The target was a LytTR family DNA-binding domain-containing protein from Agathobaculum sp., possibly a single domain of it.

Target sequence: MHIKILLEPLEGEVEVVIRGRMDDPLVQKLLGACRQVEQARRLFLYRDGRAFLCDYTEVDWFEARGGGVTAHMKGEELEAKCRLHELAEAAASRGFVQISKGLLVNVSQIRSVSAAFSGNYLAELKDGKTTLVISRKYVKSFRSYVMEVL

Starting minibinder: EFKVEANMNDKEAIKLAKALLKAYGKIIKKKDGDDDDDADDALEELGILFLNFQFLVQENPGKFSSEFIALFRFLRSLLKAAQ

A model of the two together, with the target as the first chain:
């Protein structure tokens, strides 16, 4: 199996090109892995009794609120019908990191961080109007995640 | 593959790199002869500056020269050594 990696500094969709015979077991295994990755890029979010299939990249942050989890998406709020820790595990490969007991943020949507009272940090989001608190207990794991992902 | 627009953002990146080096110098100076609390504050300041520097680089993909990326990696190794 030959692997060719083409690194592109510009924005764009990730492409996977598989060349081989369709009946090759390795080709079938690679296709299966690609399908799993494609399915893991999306989640169901809910509003007004309707289900929406959304890409993780469209979510700015998740918030545990009132016994449920809210997804914040470009000024809209949708409900995630799962627990925050389940989202944290599923979304870790999608650029999300937990920053407090009840907050999970998309790192690509953070503009800057600053020190706050009692060892907390503040994360200013790119929307220019949202500021999230990074709790002191999560600061080290947040820093490690950002350094590793970026 | 190249990086003309990254050079146009270099002024902000150079400003952040200078701030990171200044904070690192405070940490080295404090560790050698000062209180541990001052060293911890300087290390936290450096950590925050490094995070903001990473966000700047991430927001500007392909905009930074290879020399600048090398400086970024060097600053990261200094931060790890100071922890």
């Amino acid at each position: 199996m030959h692997i060719k990696i083409l690194l592109e500094p510009l924005e764009g969709e990730v492409e996977v090109v598989i060349r081989g015979r369709m009946d090759d077991p390795l080709v079938q295994k690679l296709l299966g892995a690609c399908r799993q990755v494609e399915q893991a890029r999306r989640l169901f979010l809910y509003r007004d009794g309707r289900a929406f299939l959304c890409d993780y990249t469209e979510v700015d942050w998740f918030e545990a609120r009132g016994g449920g989890v809210t997804a914040h998406m470009k000024g809209e709020e949708l409900e995630a019908k799962c627990r925050l820790h389940e989202l944290a595990e599923a979304a870790a490969s999608r650029g999300f990191v937990q920053i407090s007991k009840g907050l999970l943020v998309n790192v690509s949507q953070i503009r800057s961080v600053s020190a706050a009272f009692s060892g907390n940090y503040l994360a200013e989001l790119k929307d220019g109007k949202t500021t999230l608190v990074i709790s002191r207990k999560y600061v080290k794991s947040f820093r490690s995640y950002v350094m590793e992902v970026l | 593959e190249f990086k003309v627009e990254a050079n146009m953002n270099d002024k902000e990146a150079i400003k952040l790199a200078k701030a990171l080096l200044k904070a690192y110098g405070k940490i080295i100076k404090k560790k050698d002869g000062d209180d541990d609390d001052d060293a911890d504050d300087a290390l936290e300041e450096l950590g925050i500056l490094f995070l903001n520097f990473q966000f700047l680089v991430q927001e500007n993909p392909g905009k930074f020269s290879s020399e600048f990326i090398a400086l970024f990696r060097f600053l990261r190794s200094l931060l790890k050594a100071a922890q």

Every structure and binding outcome here was computed, and none was measured.

The first step put E1M and N52V into the binder, and predicted affinity for the target fell. These changes removed a charged side chain at the N-terminus and a polar amide in helix 2. Neither design had a reliable placement on the target, so no contact could explain the drop. The starting design remained the parent sequence.

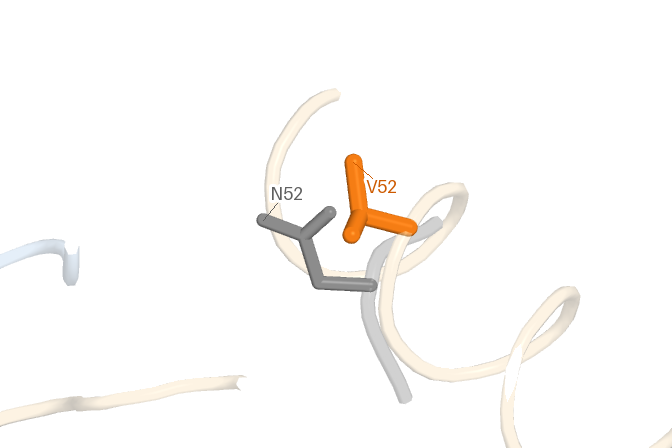
N52V with the old binder overlaid on the new pose and the old side chain gray, the new one orange and no target residue (blue in these close-ups) near enough to draw. Dashes in these pictures mark polar contacts in a single prediction; the text goes by what most predictions agree on, which may be fewer bonds.

Modelled engagement of the target by the N52V, Q54L variant waned. Both changes replaced helix 2 amides with hydrocarbon side chains that cannot hydrogen bond. The pose stayed uncertain, and the pair was dropped.

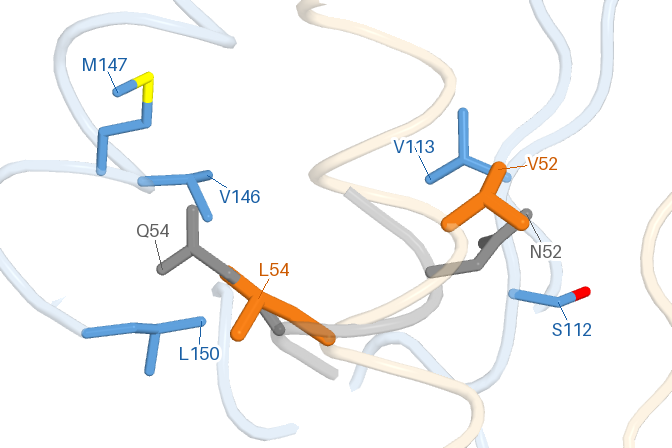
N52V and Q54L with target residues S112, V113, V146, M147 and L150.

With E44D and N52L installed, the binder was predicted to be inferior. One change shortened an acid in helix 2, and the other made position 52 hydrophobic again. No dependable interface emerged to show which mattered.

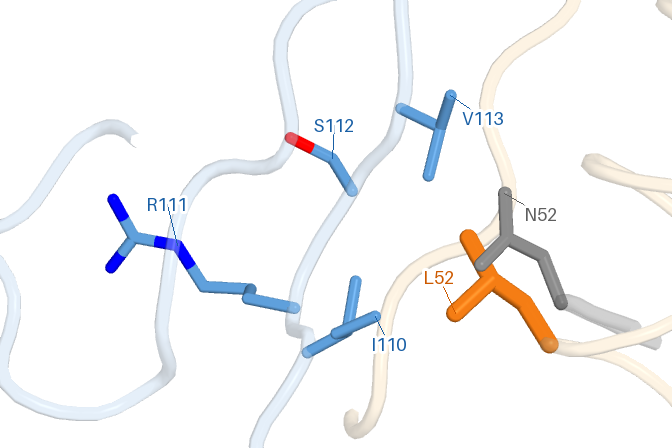
N52L with target residues I110 to V113, the old binder overlaid on the new pose.

As a variant of the parent sequence, I48E with L51V was a weaker predicted binder. It added a charge and trimmed a leucine one turn apart on helix 2. That may have eroded a hydrophobic patch, though the pose was too doubtful to tell.

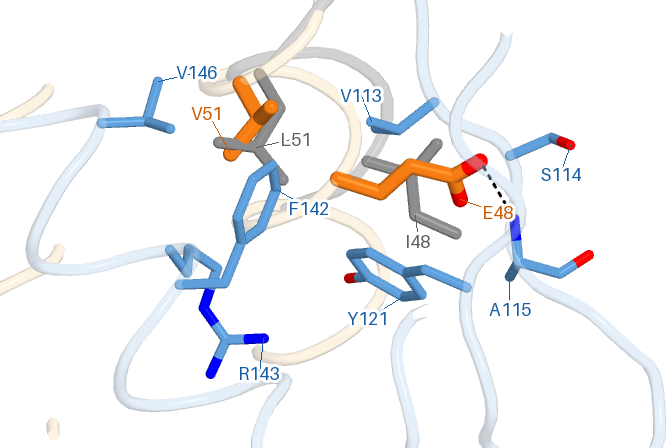
I48E and L51V with target residues including V113, Y121, F142 and V146.

Judged against the parent sequence, F55P with E59D diminished predicted binding. Proline lacks the backbone NH that a helix needs, so it may have distorted helix 2, while aspartate shortened a nearby acid. Neither had trustworthy contacts to examine.

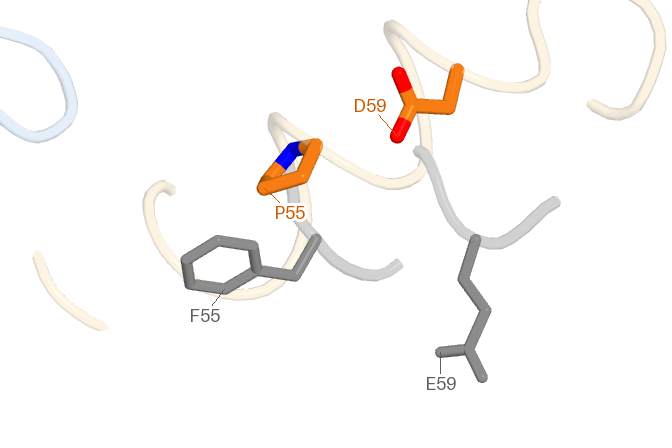
F55P and E59D, the old binder overlaid on the new pose, with no target residue near enough to draw.

When I48L and E59L went into helix 2, computed affinity fell. The first change only moved a branch in the side chain, while the second removed a charge. The extra hydrophobicity did not give the binder a definite site.

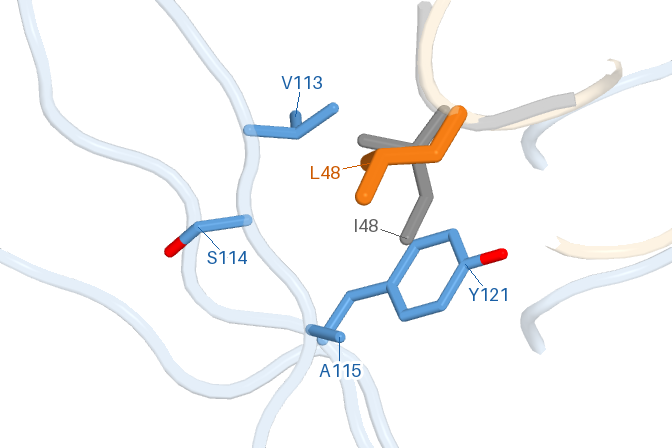
I48L with target residues V113, S114, A115 and Y121.

Predicted engagement by the F50Y, G62K variant stayed about the same. Tyrosine kept an aromatic ring on helix 2, and lysine added a charge to the following loop. Both appeared tolerated, but the placement was still unresolved and the parent sequence stayed.

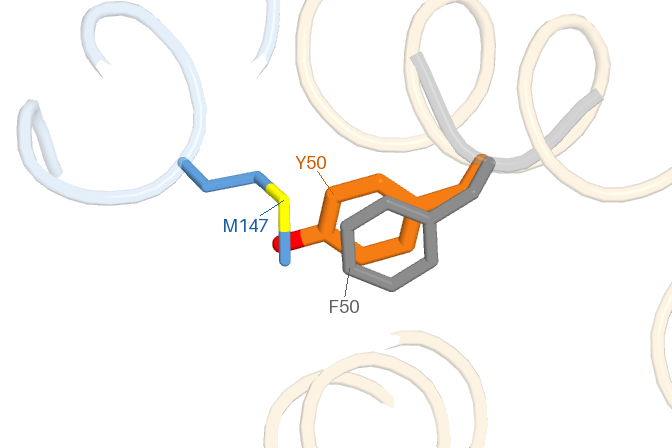
F50Y with target residue M147.

With N52F and F55W installed, the binder looked inferior in the prediction. Both changes added aromatic bulk to the same face of helix 2. Crowding was possible, but no credible pose was available to confirm it.

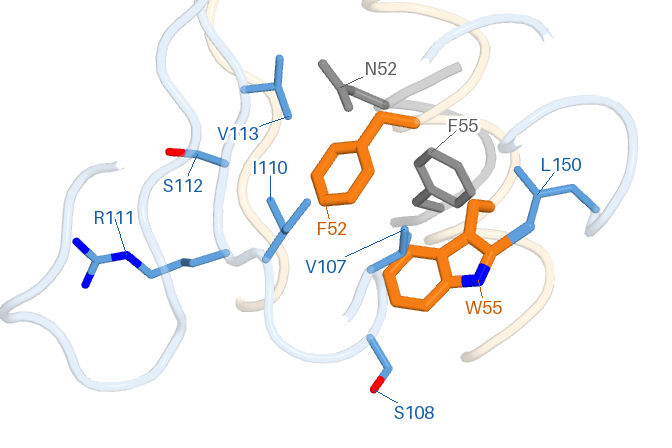
N52F and F55W with target residues including I110 to V113, the old binder overlaid on the new pose.

The E1Y, L51K variant was modelled as a weaker binder than the parent sequence. It placed a ring at the N-terminus and a charge where helix 2 had a leucine. Position 51 had now changed in two unfavorable pairs, though neither offered reliable contacts.

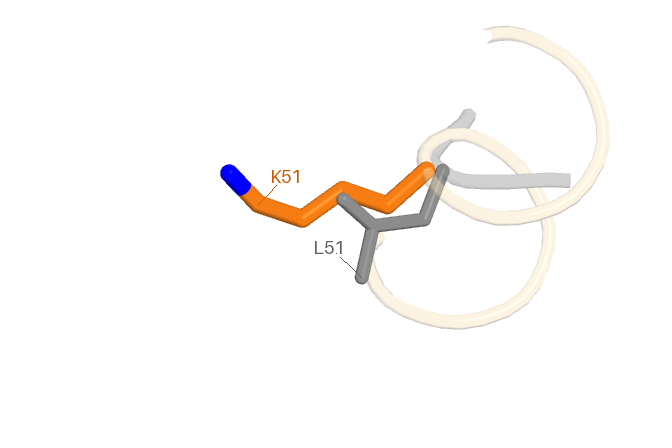
L51K, the old binder overlaid on the new pose, with no target residue near enough to draw.

Against the parent sequence, F50N with F55M reduced expected binding. Helix 2 lost two aromatic rings, one to a small amide and one to a flexible chain. Lost hydrophobic surface was a plausible cause, but the docking remained ambiguous.

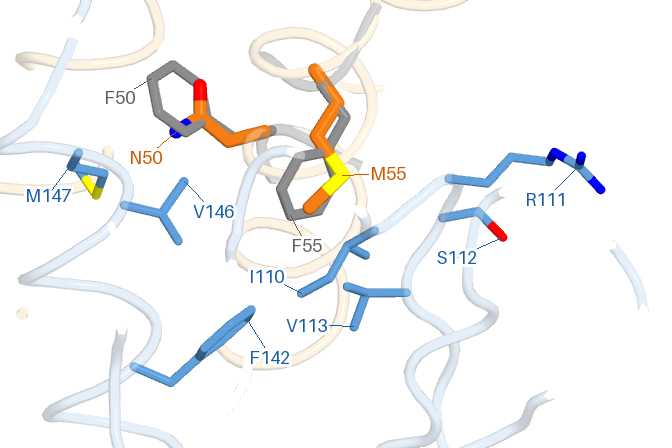
F50N and F55M with target residues including I110, V113, F142, V146 and M147.

Putting N52K and F55M into helix 2 lowered predicted affinity, again with no clear pose. Valine, leucine, phenylalanine and lysine had now all fared poorly in place of N52, although always alongside another change.

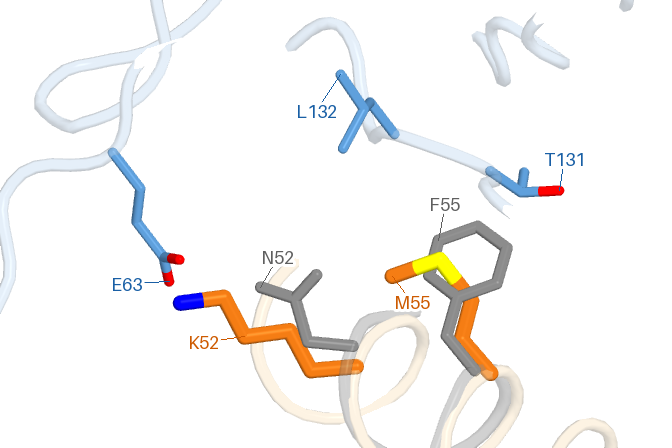
N52K and F55M with target residues E63, T131 and L132, the old binder overlaid on the new pose.

Modelled engagement by the G47A, F55L variant intensified, and the binder took up a defined position on the target. On helix 2, A47 grazed the target's R143, while L55 lay only loosely against V107 and the stretch from I110 to V113. Such light contacts explained little. Alanine favors a helix much more than glycine does, so it may have steadied helix 2, but the two changes were not separated. This became the parent sequence.

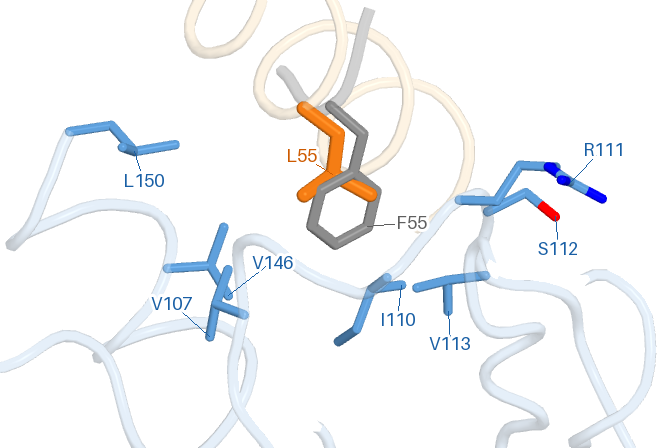
F55L with target residues V107, I110 to V113, V146 and L150.

With E44D and I48W installed, the binder was predicted to be far inferior. In the parent sequence, E44 leaned on and hydrogen bonded to the target's Y121 and formed a salt bridge with R143. One turn along helix 2, I48 nestled against the target's S114, A115 and Y121. The variant no longer docked convincingly. Aspartate may have been too short to reach its partners, or tryptophan too large for a spot that suited isoleucine.

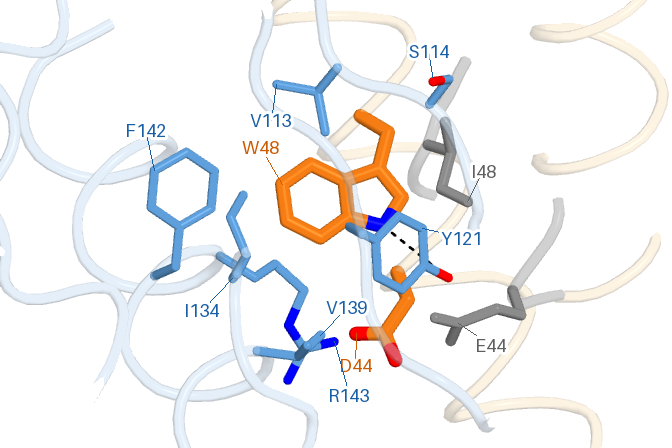
E44D and I48W with target residues including V113, S114, Y121, F142 and R143.

As a variant of the parent sequence, A6P with L55F was a far stronger predicted binder. Position 6, in a binder loop, made no lasting target contact before or after. At position 55, leucine's glancing touch gave way to a ring seated against the target's I110, S112, V113 and V146. The binder's I48 and L51 both gained contact with V113, and L51 shifted from Y121 to M147. The binder's R76 lost a hydrogen bond to the M147 backbone.

Phenylalanine probably filled this largely hydrophobic patch better than leucine. Yet the starting design also had F55, so its advantage over that design had to come from A47, P6 or both. The variant became the parent sequence.

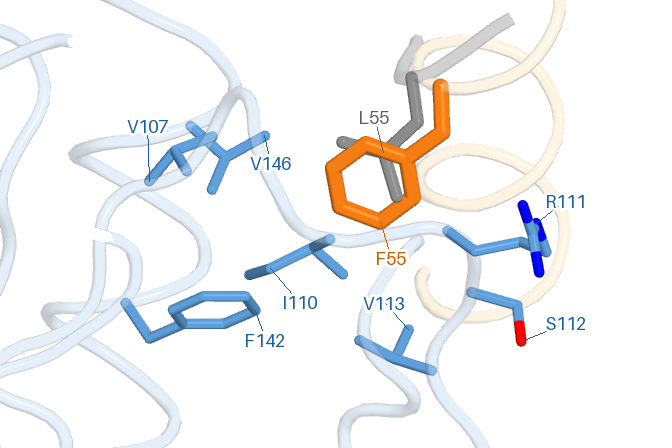
L55F with target residues V107, I110 to V113, F142 and V146.

Judged against the parent sequence, N52L with Q54L sharply diminished predicted binding. Both helix 2 amides had been hydrogen bonding to the target's backbone, N52 at V113 and Q54 at V146. N52 also rested on S112, and Q54 on V146 and L150. Leucine can make neither bond, and the pose became unreliable. Leaving exposed backbone groups without partners was a likely cost, consistent with the earlier changes at these positions.

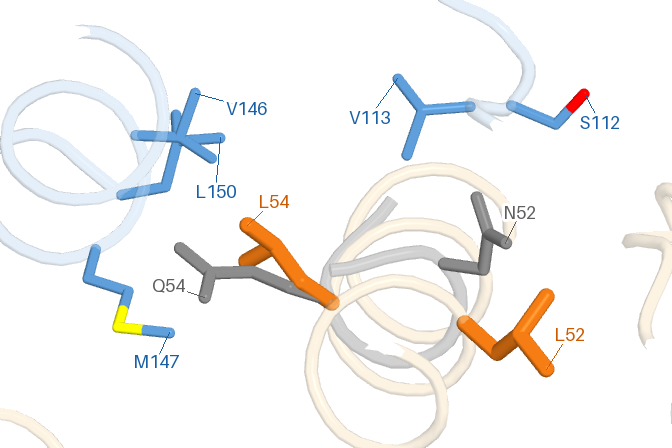
N52L and Q54L with target residues S112, V113, V146, M147 and L150, the variant overlaid on the earlier pose.

When F50W and K80I went into the binder, computed affinity rose. On helix 2, F50 had touched only the target's M147, whereas the broader tryptophan also covered V146. On helix 3, I80 gave up lysine's salt bridge with the target's E148 but lay against both M147 and E148.

Elsewhere, the binder's L51 traded M147 for the target's F142, and R76 regained its bond to the M147 backbone. Q54 lost its hydrogen bond to V146 and its contact with L150. Better hydrophobic cover around V146 and M147 may have outweighed these losses, though neither change could take sole credit. Both were carried forward.

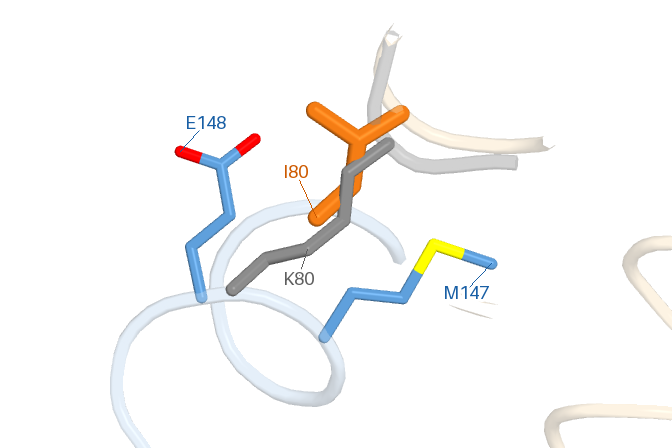
K80I with target residues M147 and E148.

Expected engagement by the I28M, E59D variant was essentially unchanged. Position 28, in helix 1, had no steady target contact with either side chain. On helix 2, D59 kept the salt bridge that E59 had made with the target's K126, perhaps because a flexible lysine can reach either acid. The parent sequence was retained.

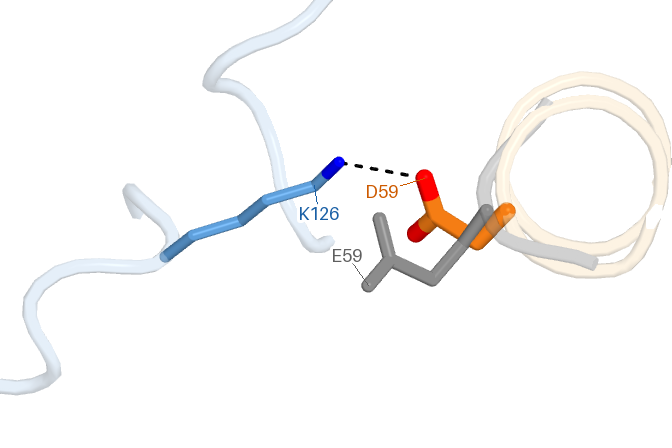
E59D with target residue K126.

With E44Q and I48K installed, the binder was modelled as far inferior. On helix 2, E44 had rested against the target's Y121, and I48 against V113, S114, A115 and Y121. The variant lost its well-defined pose. Removing an acid and adding a base near the target's R143 may have been unfavorable, as may forcing lysine onto a largely nonpolar patch.

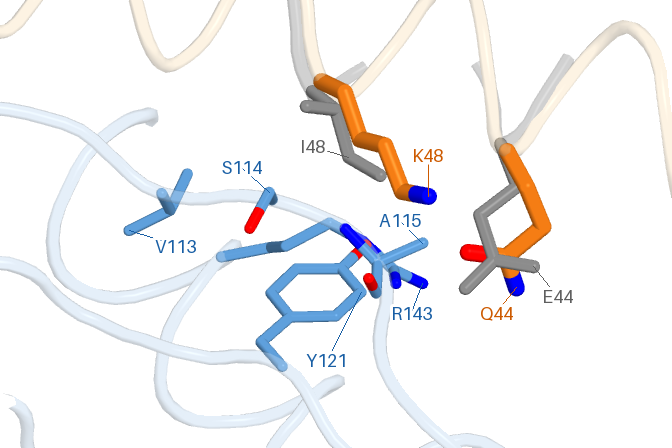
E44Q and I48K with target residues V113, S114, A115, Y121 and R143, the variant overlaid on the earlier pose.

The best design overall carried A6P, G47A, F50W and K80I, with F55 restored. It was predicted to bind far better than the starting design, through a confidently modelled interface.

Final sequence: EFKVEPNMNDKEAIKLAKALLKAYGKIIKKKDGDDDDDADDALEELAILWLNFQFLVQENPGKFSSEFIALFRFLRSLLIAAQ

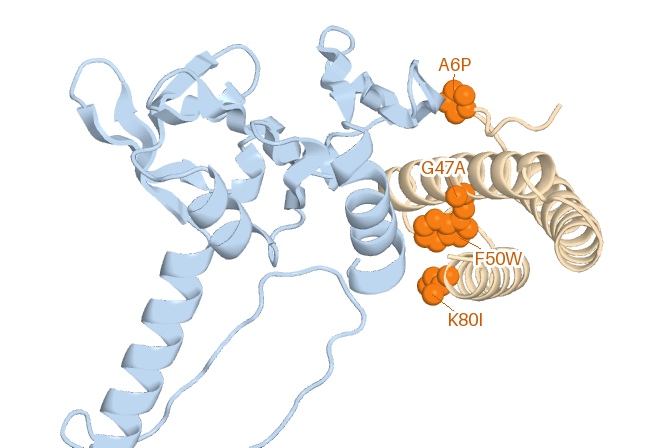
The final complex, with the target pale blue, the binder pale orange and side chains that differ from the start as orange spheres.

For this target, the predictions favor a helix that lays hydrophobic side chains between the target's strand around V113 and its helix from F142 to M147. On the binder, that means isoleucine at 48 against the target's V113 to A115 and Y121, leucine at 51 against V113, F142, R143 and V146, and phenylalanine at 55 against I110 to V113. They also favor a large aromatic at 50 over V146 and M147, with the binder's R76, L79 and I80 closing around M147 from helix 3. Alanine at 47 and proline at 6 accompanied the gains, perhaps by shaping the binder.

Among the binder's polar positions, the models favor asparagine at 52 to bond with the target's V113 backbone, glutamine at 54 beside V146, glutamate at 44 beside Y121 and either acid at 59 facing K126. They argue against replacing N52, putting charge at 48 or 51, enlarging 48 to tryptophan, or losing the ring at 50. Even leucine at 48 fared poorly. Because every step paired two changes, these preferences are inferences about each position.